# A minibinder against a response regulatory domain

The surface this binder covers is a leucine-bearing helix face, ringed by loops and acidic side chains. It belongs to a response regulatory domain-containing protein from Alphaproteobacteria, and the sequence shown may be just one domain of that protein. All structures and binding changes here are computed predictions, not experimental observations.

Target: MNNSLGHRARILIVEDEPLIALDLEGMLLEADFEVVDIAGTIERALAFIELGKLDAVLLDANLKGVSSAPVAVALAELGLPFLVLSGYAADQQPEAFRAGSYLQKPASPAQIIKLLNDILTEKQV

Starting binder, 91 residues: GKVRLTVLVTNKKTGSSALMTIEKSDSSKDFDVDYKPHRDKEIRKFKKQFLLPLEKYKSGTITLEEMMQVFLDIKKEFEKENPLYYKLEAN

Structure prediction before any mutation:
Amino acid sequence: MNNSLGHRARILIVEDEPLIALDLEGMLLEADFEVVDIAGTIERALAFIELGKLDAVLLDANLKGVSSAPVAVALAELGLPFLVLSGYAADQQPEAFRAGSYLQKPASPAQIIKLLNDILTEKQV
Amino acid sequence: GKVRLTVLVTNKKTGSSALMTIEKSDSSKDFDVDYKPHRDKEIRKFKKQFLLPLEKYKSGTITLEEMMQVFLDIKKEFEKENPLYYKLEAN
């Protein structure tokens, strides 16, 4: 196993619904992740990604009716792993999301934690 | 016009503080909520209790006046039960 982090994995949550974001935050903290920020808009997410101190992104596909594809584009350009959460199947979503892992809602905490751990332990292939 | 509420909550036992901003950019019921993650579980419980009436207002389940009354009731409960403190500032 590649243990290249040497620290708790630093996760950015990109989610516009405050109660959902709070639940995701608690779930990740209980699973021994670090939550570095919660971004409810594309602009806020891009601003944080530019700072560069994160290991992965938990990305809702839709932010107040607007696709979060621009965030996925930025993450792919930086080589940052991400997990997309969506109510739709992956083939119904913008191509930009294919650079990350994808989980269709409803999703359990166990599914989310497993996939985050998978993308964090993968060597870049 | 725009309305911006700033919520500062402090856990007096631990000295931990957190900031949450709530911004309404038009006459819609939609709010932009911004806050930083926080490890203090009591602060996160406060955030959830504060955000629940906001969601009920957004969905049309309660009126604006009812939401504001719930915010006042939350303050009374926290003052009775533990040393958490919060204040609201509007711009």

At the start, the binder's third strand lies by target P18 and K64, the following loop crosses target E25 and V35 to I38, and the first helix rests on target L19 and L22. Mutations are always in the binder, and each design is compared with its parent, the best design so far.

## The central loop and its flanks

What does Y35R/H38T do in the binder's central loop?

Result: Predicted binding is stronger. Binder Y35 lies against target L22 and I38 and hydrogen-bonds to the L22 backbone. Arginine keeps the L22 packing and trades the rest for a salt bridge with target E25 and a backbone hydrogen bond to target R44. T38 retains the histidine's backbone hydrogen bond to E25. Elsewhere, binder K48 gains target L19, while binder D30 loses its salt bridge to target K64 and binder K47 its packing on L22. A positive charge plausibly suits this acidic spot, though the mutations are not separated. This design becomes the parent.

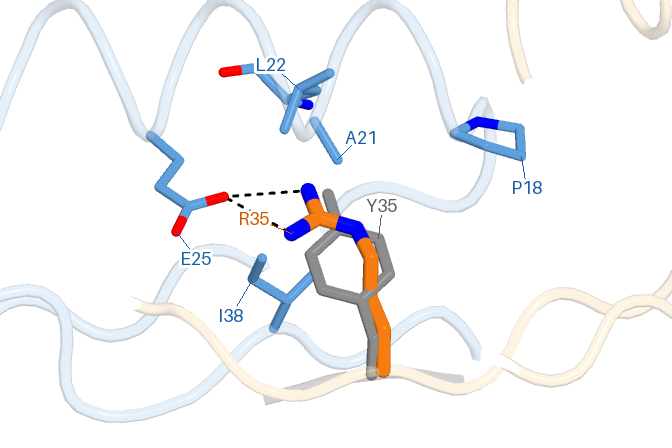
Y35R beside target L22, E25 and I38, with the old side chain gray, the new one orange and target residues blue. Only one of the repeated predictions is pictured each time, with dashes for its possible hydrogen bonds; the discussion ignores those that don't recur across predictions.

How does F31E/K47G fare, with changes in the third strand and first helix?

Result: A large predicted loss follows, and no reliable bound arrangement emerges. In the parent, binder F31 only grazes target K64, and binder K47 only grazes target L22. Glutamate may be unwelcome near the target's E15, D16 and D60, and glycine can destabilize a helix.

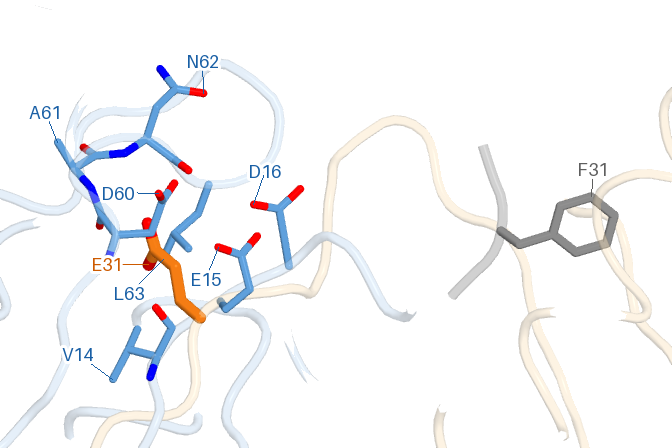
F31E laid onto the parent's pose, near target E15, D16, D60 and N62.

And with asparagine at position 47, in F31E/K47N?

Result: Predicted binding is again far weaker, with no dependable placement. Suspicion falls on the shared F31E, but asparagine is also a poor helix former, so either position could contribute.

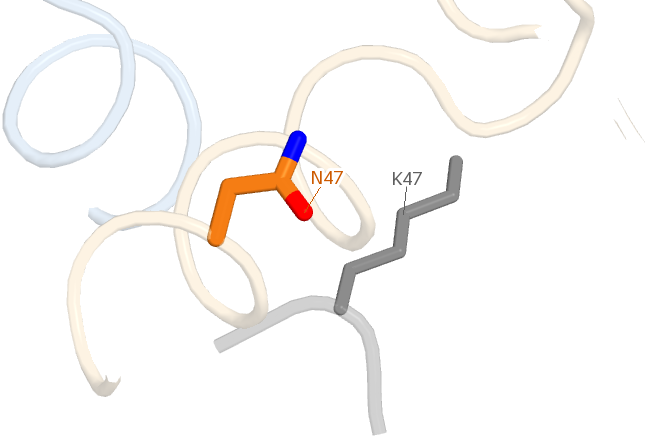
K47N laid onto the parent's pose, with no target residue close enough to draw.

What happens to the loop with R35K/R39W?

Result: The pair is predicted to diminish binding sharply, leaving the binder's position uncertain. Besides binder R35's bridge to target E25, the parent has binder R39 lying against target R8 and L29 and hydrogen-bonding to the target F33 backbone. Tryptophan removes the like-charge pairing with R8 but may not reproduce that bond. Lysine keeps the charge at 35, with less reach.

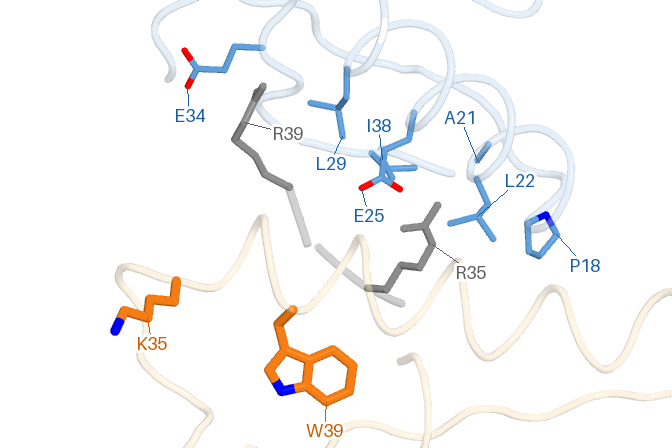
R35K/R39W laid onto the parent's pose, near target L22, E25, L29 and E34.

## The helices and the loop proline

What comes of K47L/K75I, one in each of the binder's first two helices?

Result: This is predicted to be beneficial. Binder K47 has only a glancing contact with target L22, and L47, K75 and I75 make no lasting target contact. Binder R35 even loses its L22 packing and its backbone bond to target R44. The contacts do not explain the gain, although the hydrophobic side chains might stabilize the binder's fold. Both mutations carry forward into the new parent.

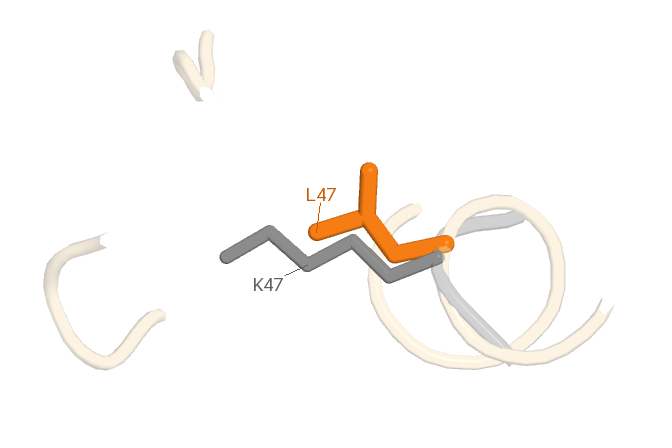
K47L, with no target residue near enough to show.

How does the first helix respond to K48Y/K58E?

Result: Predicted binding is much weaker. Binder K48 rests on target L19 and L22 and forms a salt bridge with target D23, and tyrosine keeps only the packing. Binder K58 pairs with target E17, whereas glutamate there makes no stable contact. Binder L51 also leaves L22. Binder R44 gains a bridge to target E25 and a hydrogen bond to the L22 backbone, but these apparently cannot make up for the lost lysine pairings.

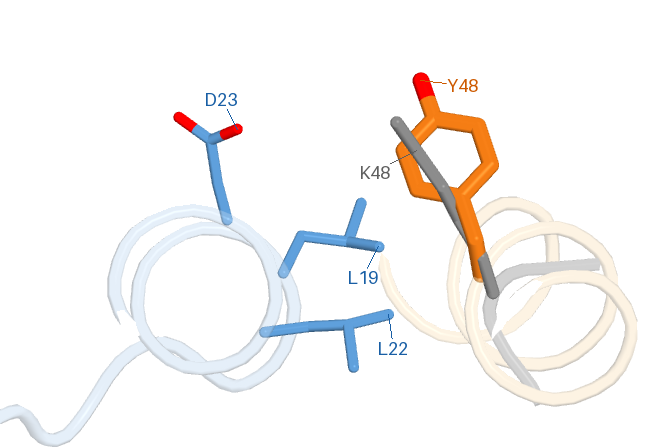
K48Y beside target L19, L22 and D23.

What is the effect of D30E/P37W, on either side of the third strand?

Result: It is predicted to be strongly deleterious, and the complex cannot be modelled with confidence. Binder D30 only brushes target K64, but binder P37 nestles against target V35, D37 and I38. Tryptophan may fit this site poorly, and it lacks proline's restraint on the loop.

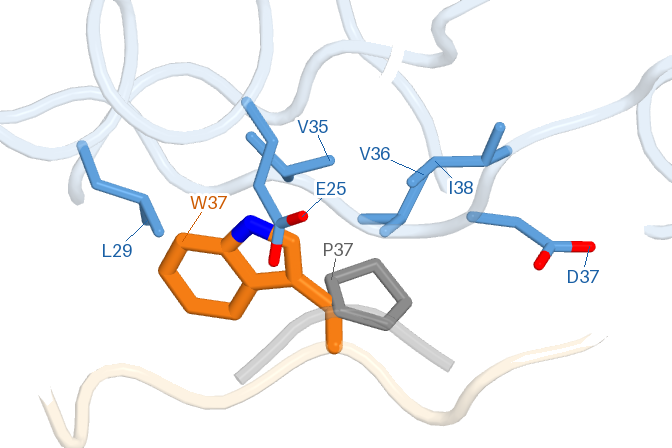
P37W laid onto the parent's pose, near target E25, V35, D37 and I38.

## The periphery and the strand-loop junction

What about K2T/P83I, in loops near the binder's two ends?

Result: Predicted binding is essentially unchanged, and the parent stays. Neither position holds a target contact before or after.

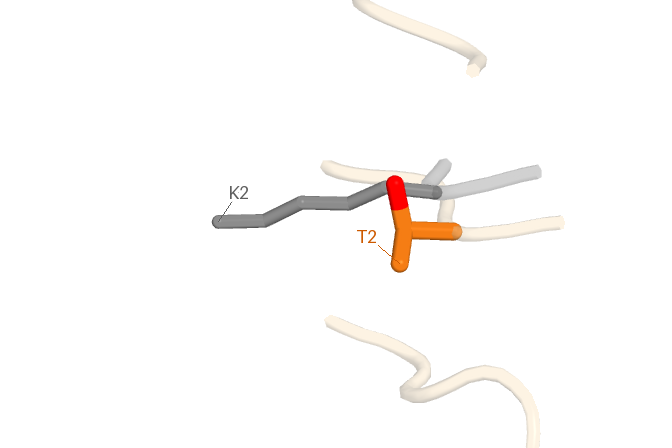
K2T, with no target residue within drawing distance.

Where does E77L/K87E lead, in the second helix and fourth strand?

Result: The pair is predicted to be neutral and is not kept. Neither the old nor the new side chains engage the target. Binder P37 adds packing on target V36, without evident benefit.

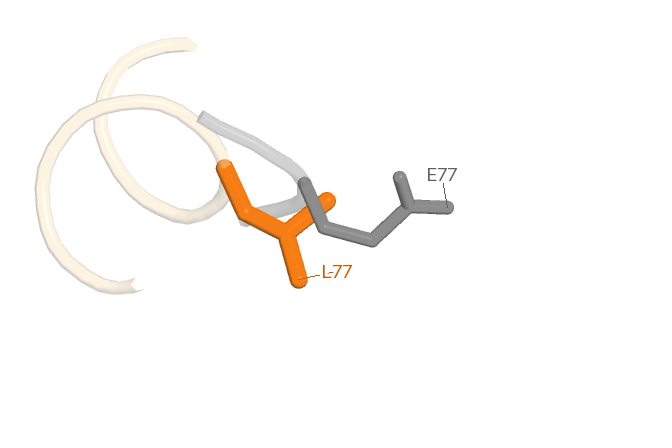
E77L, with no target residue close enough to appear.

What does D34E/R35Q do where the strand meets the loop?

Result: There is a large predicted loss. Binder D34 forms a salt bridge with target R44, which the longer glutamate hardly reaches. Neutral Q35 lies against target I38 instead of pairing with target E25. Binder P37 also loses I38, and binder K48 loses target L22. Giving up these neighboring charge pairs is a likely cause.

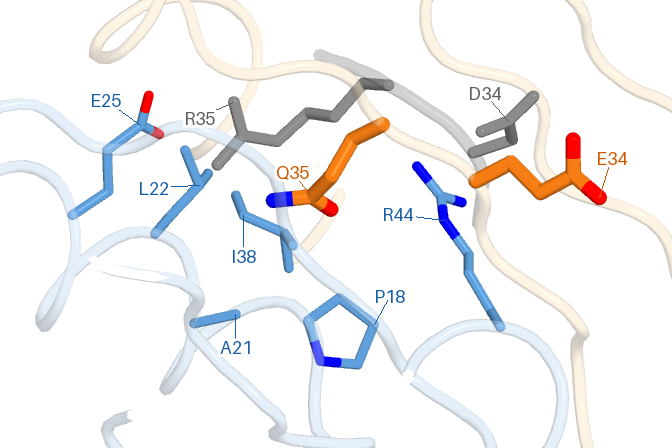
D34E/R35Q near target E25, I38 and R44.

How does V7I/S27G compare, in the first strand and a loop?

Result: Predicted binding stays about level, so the parent is retained. Both positions remain off the interface, and the binder seems to tolerate the changes in size.

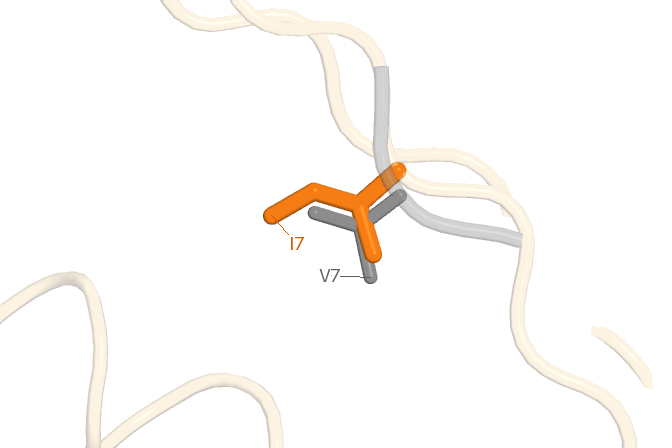
V7I, with no target residue near enough to draw.

What follows from S59E/T61N, at the end of the first helix and just beyond?

Result: The predicted effect is neutral, and neither mutation is adopted. Although close in sequence to binder K58, these positions have no persistent target contact in either form.

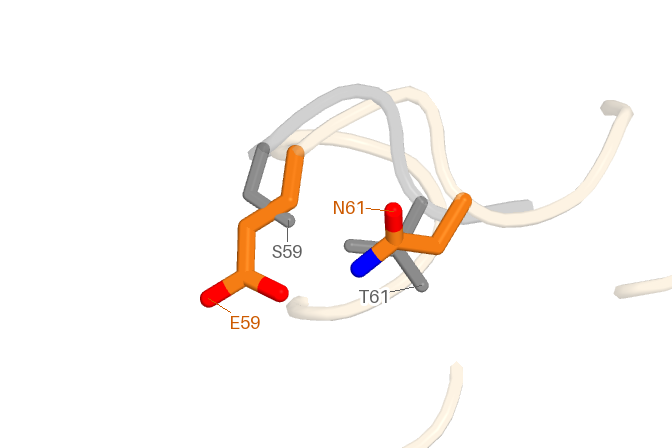
S59E/T61N, with no target residue close enough to show.

## The loop and the helix face

What happens when P37Y/K48G alters both loop and helix?

Result: Predicted binding is far weaker, with no trustworthy binding mode. Tyrosine replaces the proline seated on target V35, D37 and I38. Glycine has no side chain to cover target L19 and L22 or reach target D23. Either change could account for the result.

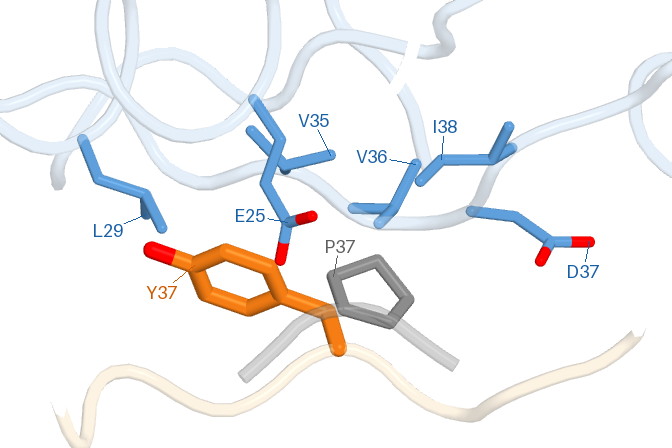
P37Y laid onto the parent's pose, near target V35, D37 and I38.

How does F31M/P37R turn out?

Result: It is predicted to diminish binding. Methionine loses binder F31's faint contact with target K64. Binder R37 packs against target D37 and I38, bridges to D37 and hydrogen-bonds to the target V36 backbone, but sits near positive target R44. Binder R35 regains target L22, while binder D32, D34 and K36 lose their bridges to target K64, R44 and D37, respectively. The new contacts seem to come at their neighbors' expense.

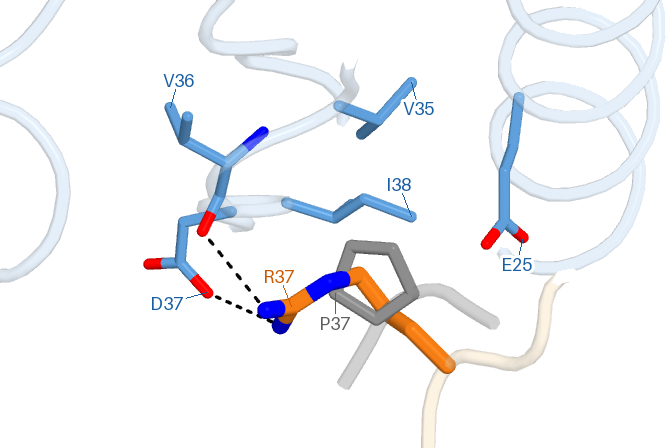
P37R beside target V35, V36, D37 and I38.

What does R35E/R39V make of the loop?

Result: The predicted loss is large, and no convincing complex forms. Glutamate puts a negative charge where binder R35 pairs with target E25, which should be repulsive. Valine is probably too short to replace binder R39 against target R8, L29 and the F33 backbone.

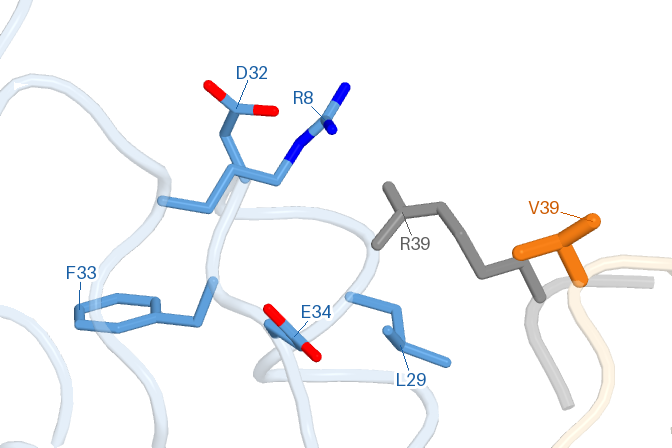
R39V laid onto the parent's pose, near target R8, L29 and F33.

What about K48L/K58Y on the helix face?

Result: This pair is predicted to be deleterious. Binder L48 keeps target L22 but loses L19 and the D23 salt bridge, and binder Y58 gives up target E17. Together with K48Y/K58E, this suggests that the helix needs positive charge here. The milder loss may reflect having no added negative charge near E17.

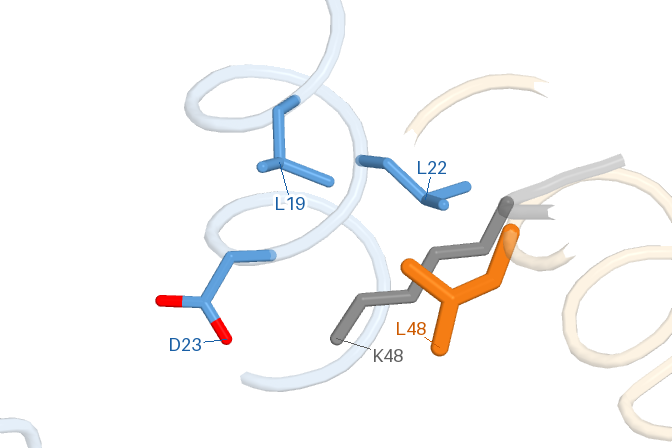
K48L beside target L19, L22 and D23.

How does P37S/K41R fare, in the loop and early first helix?

Result: Predicted binding is weaker. Binder S37 hydrogen-bonds to target E25 and lies against E25 and V35, but loses proline's packing on target D37 and I38. Binder position 41 only skims target E30 with either side chain. With small, large and charged replacements all appearing in losing designs, proline's shape and rigidity probably matter.

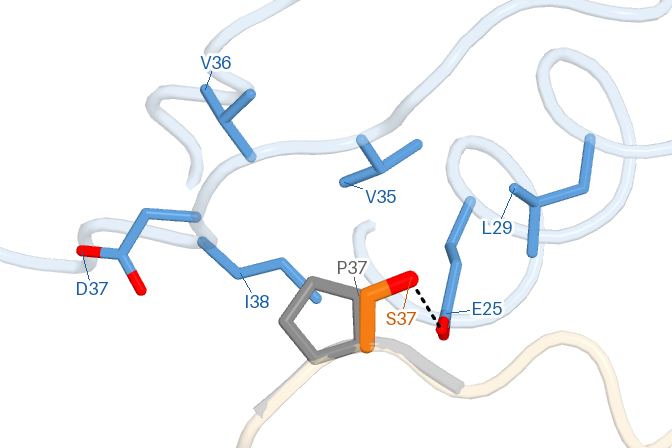
P37S beside target E25, V35, D37 and I38.

What does D34G/E55D do in the strand and helix?

Result: Predicted binding is about the same, and the parent stands. Glycine removes binder D34's bridge to target R44. Binder D55 adds packing on target L19 but, like E55, sits near negative target E17. Unless the effects cancel, the R44 bridge is dispensable, which points to R35Q as the likelier cause of the D34E/R35Q loss.

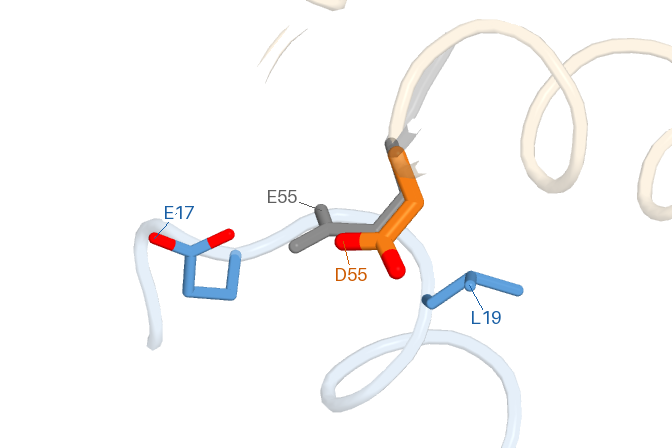
E55D beside target E17 and L19.

## What the target wants

The best design carries Y35R/H38T/K47L/K75I, and its predicted binding is far stronger than the starting binder's, with a confidently modelled interface.

Final binder: GKVRLTVLVTNKKTGSSALMTIEKSDSSKDFDVDRKPTRDKEIRKFLKQFLLPLEKYKSGTITLEEMMQVFLDIIKEFEKENPLYYKLEAN

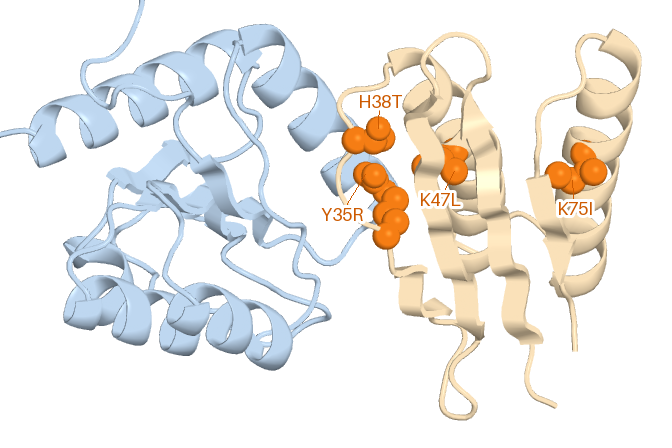
The whole final complex, with the target pale blue, the binder pale orange and side chains that differ from the start as orange spheres.

The predictions favor a hydrophobic center edged by positive charges. Binder V33, L51 and L52, never varied here, cover the patch formed by target P18, L19 and L22. Around it, binder R35, K48 and K58 pair with target E25, D23 and E17. Lysine appears to suit position 48 because its long chain also covers the leucines. Binder D32 and K36 add bridges to target K64 and D37.

In the loop, the predictions favor arginine at 35, proline at 37 against target V35 to I38, and arginine at 39 reaching the target F33 backbone. Threonine at 38 is compatible with the backbone bond to target E25. L47 and I75 are favored together, for reasons the contacts leave open.

The predictions disfavor stripping these positive charges, replacing the proline, or placing glutamate at 31, 35 or 58, while the peripheral changes at 2, 7, 27, 59, 61, 77, 83 and 87 make little difference. Because every design changes two residues, each single-position preference remains an inference.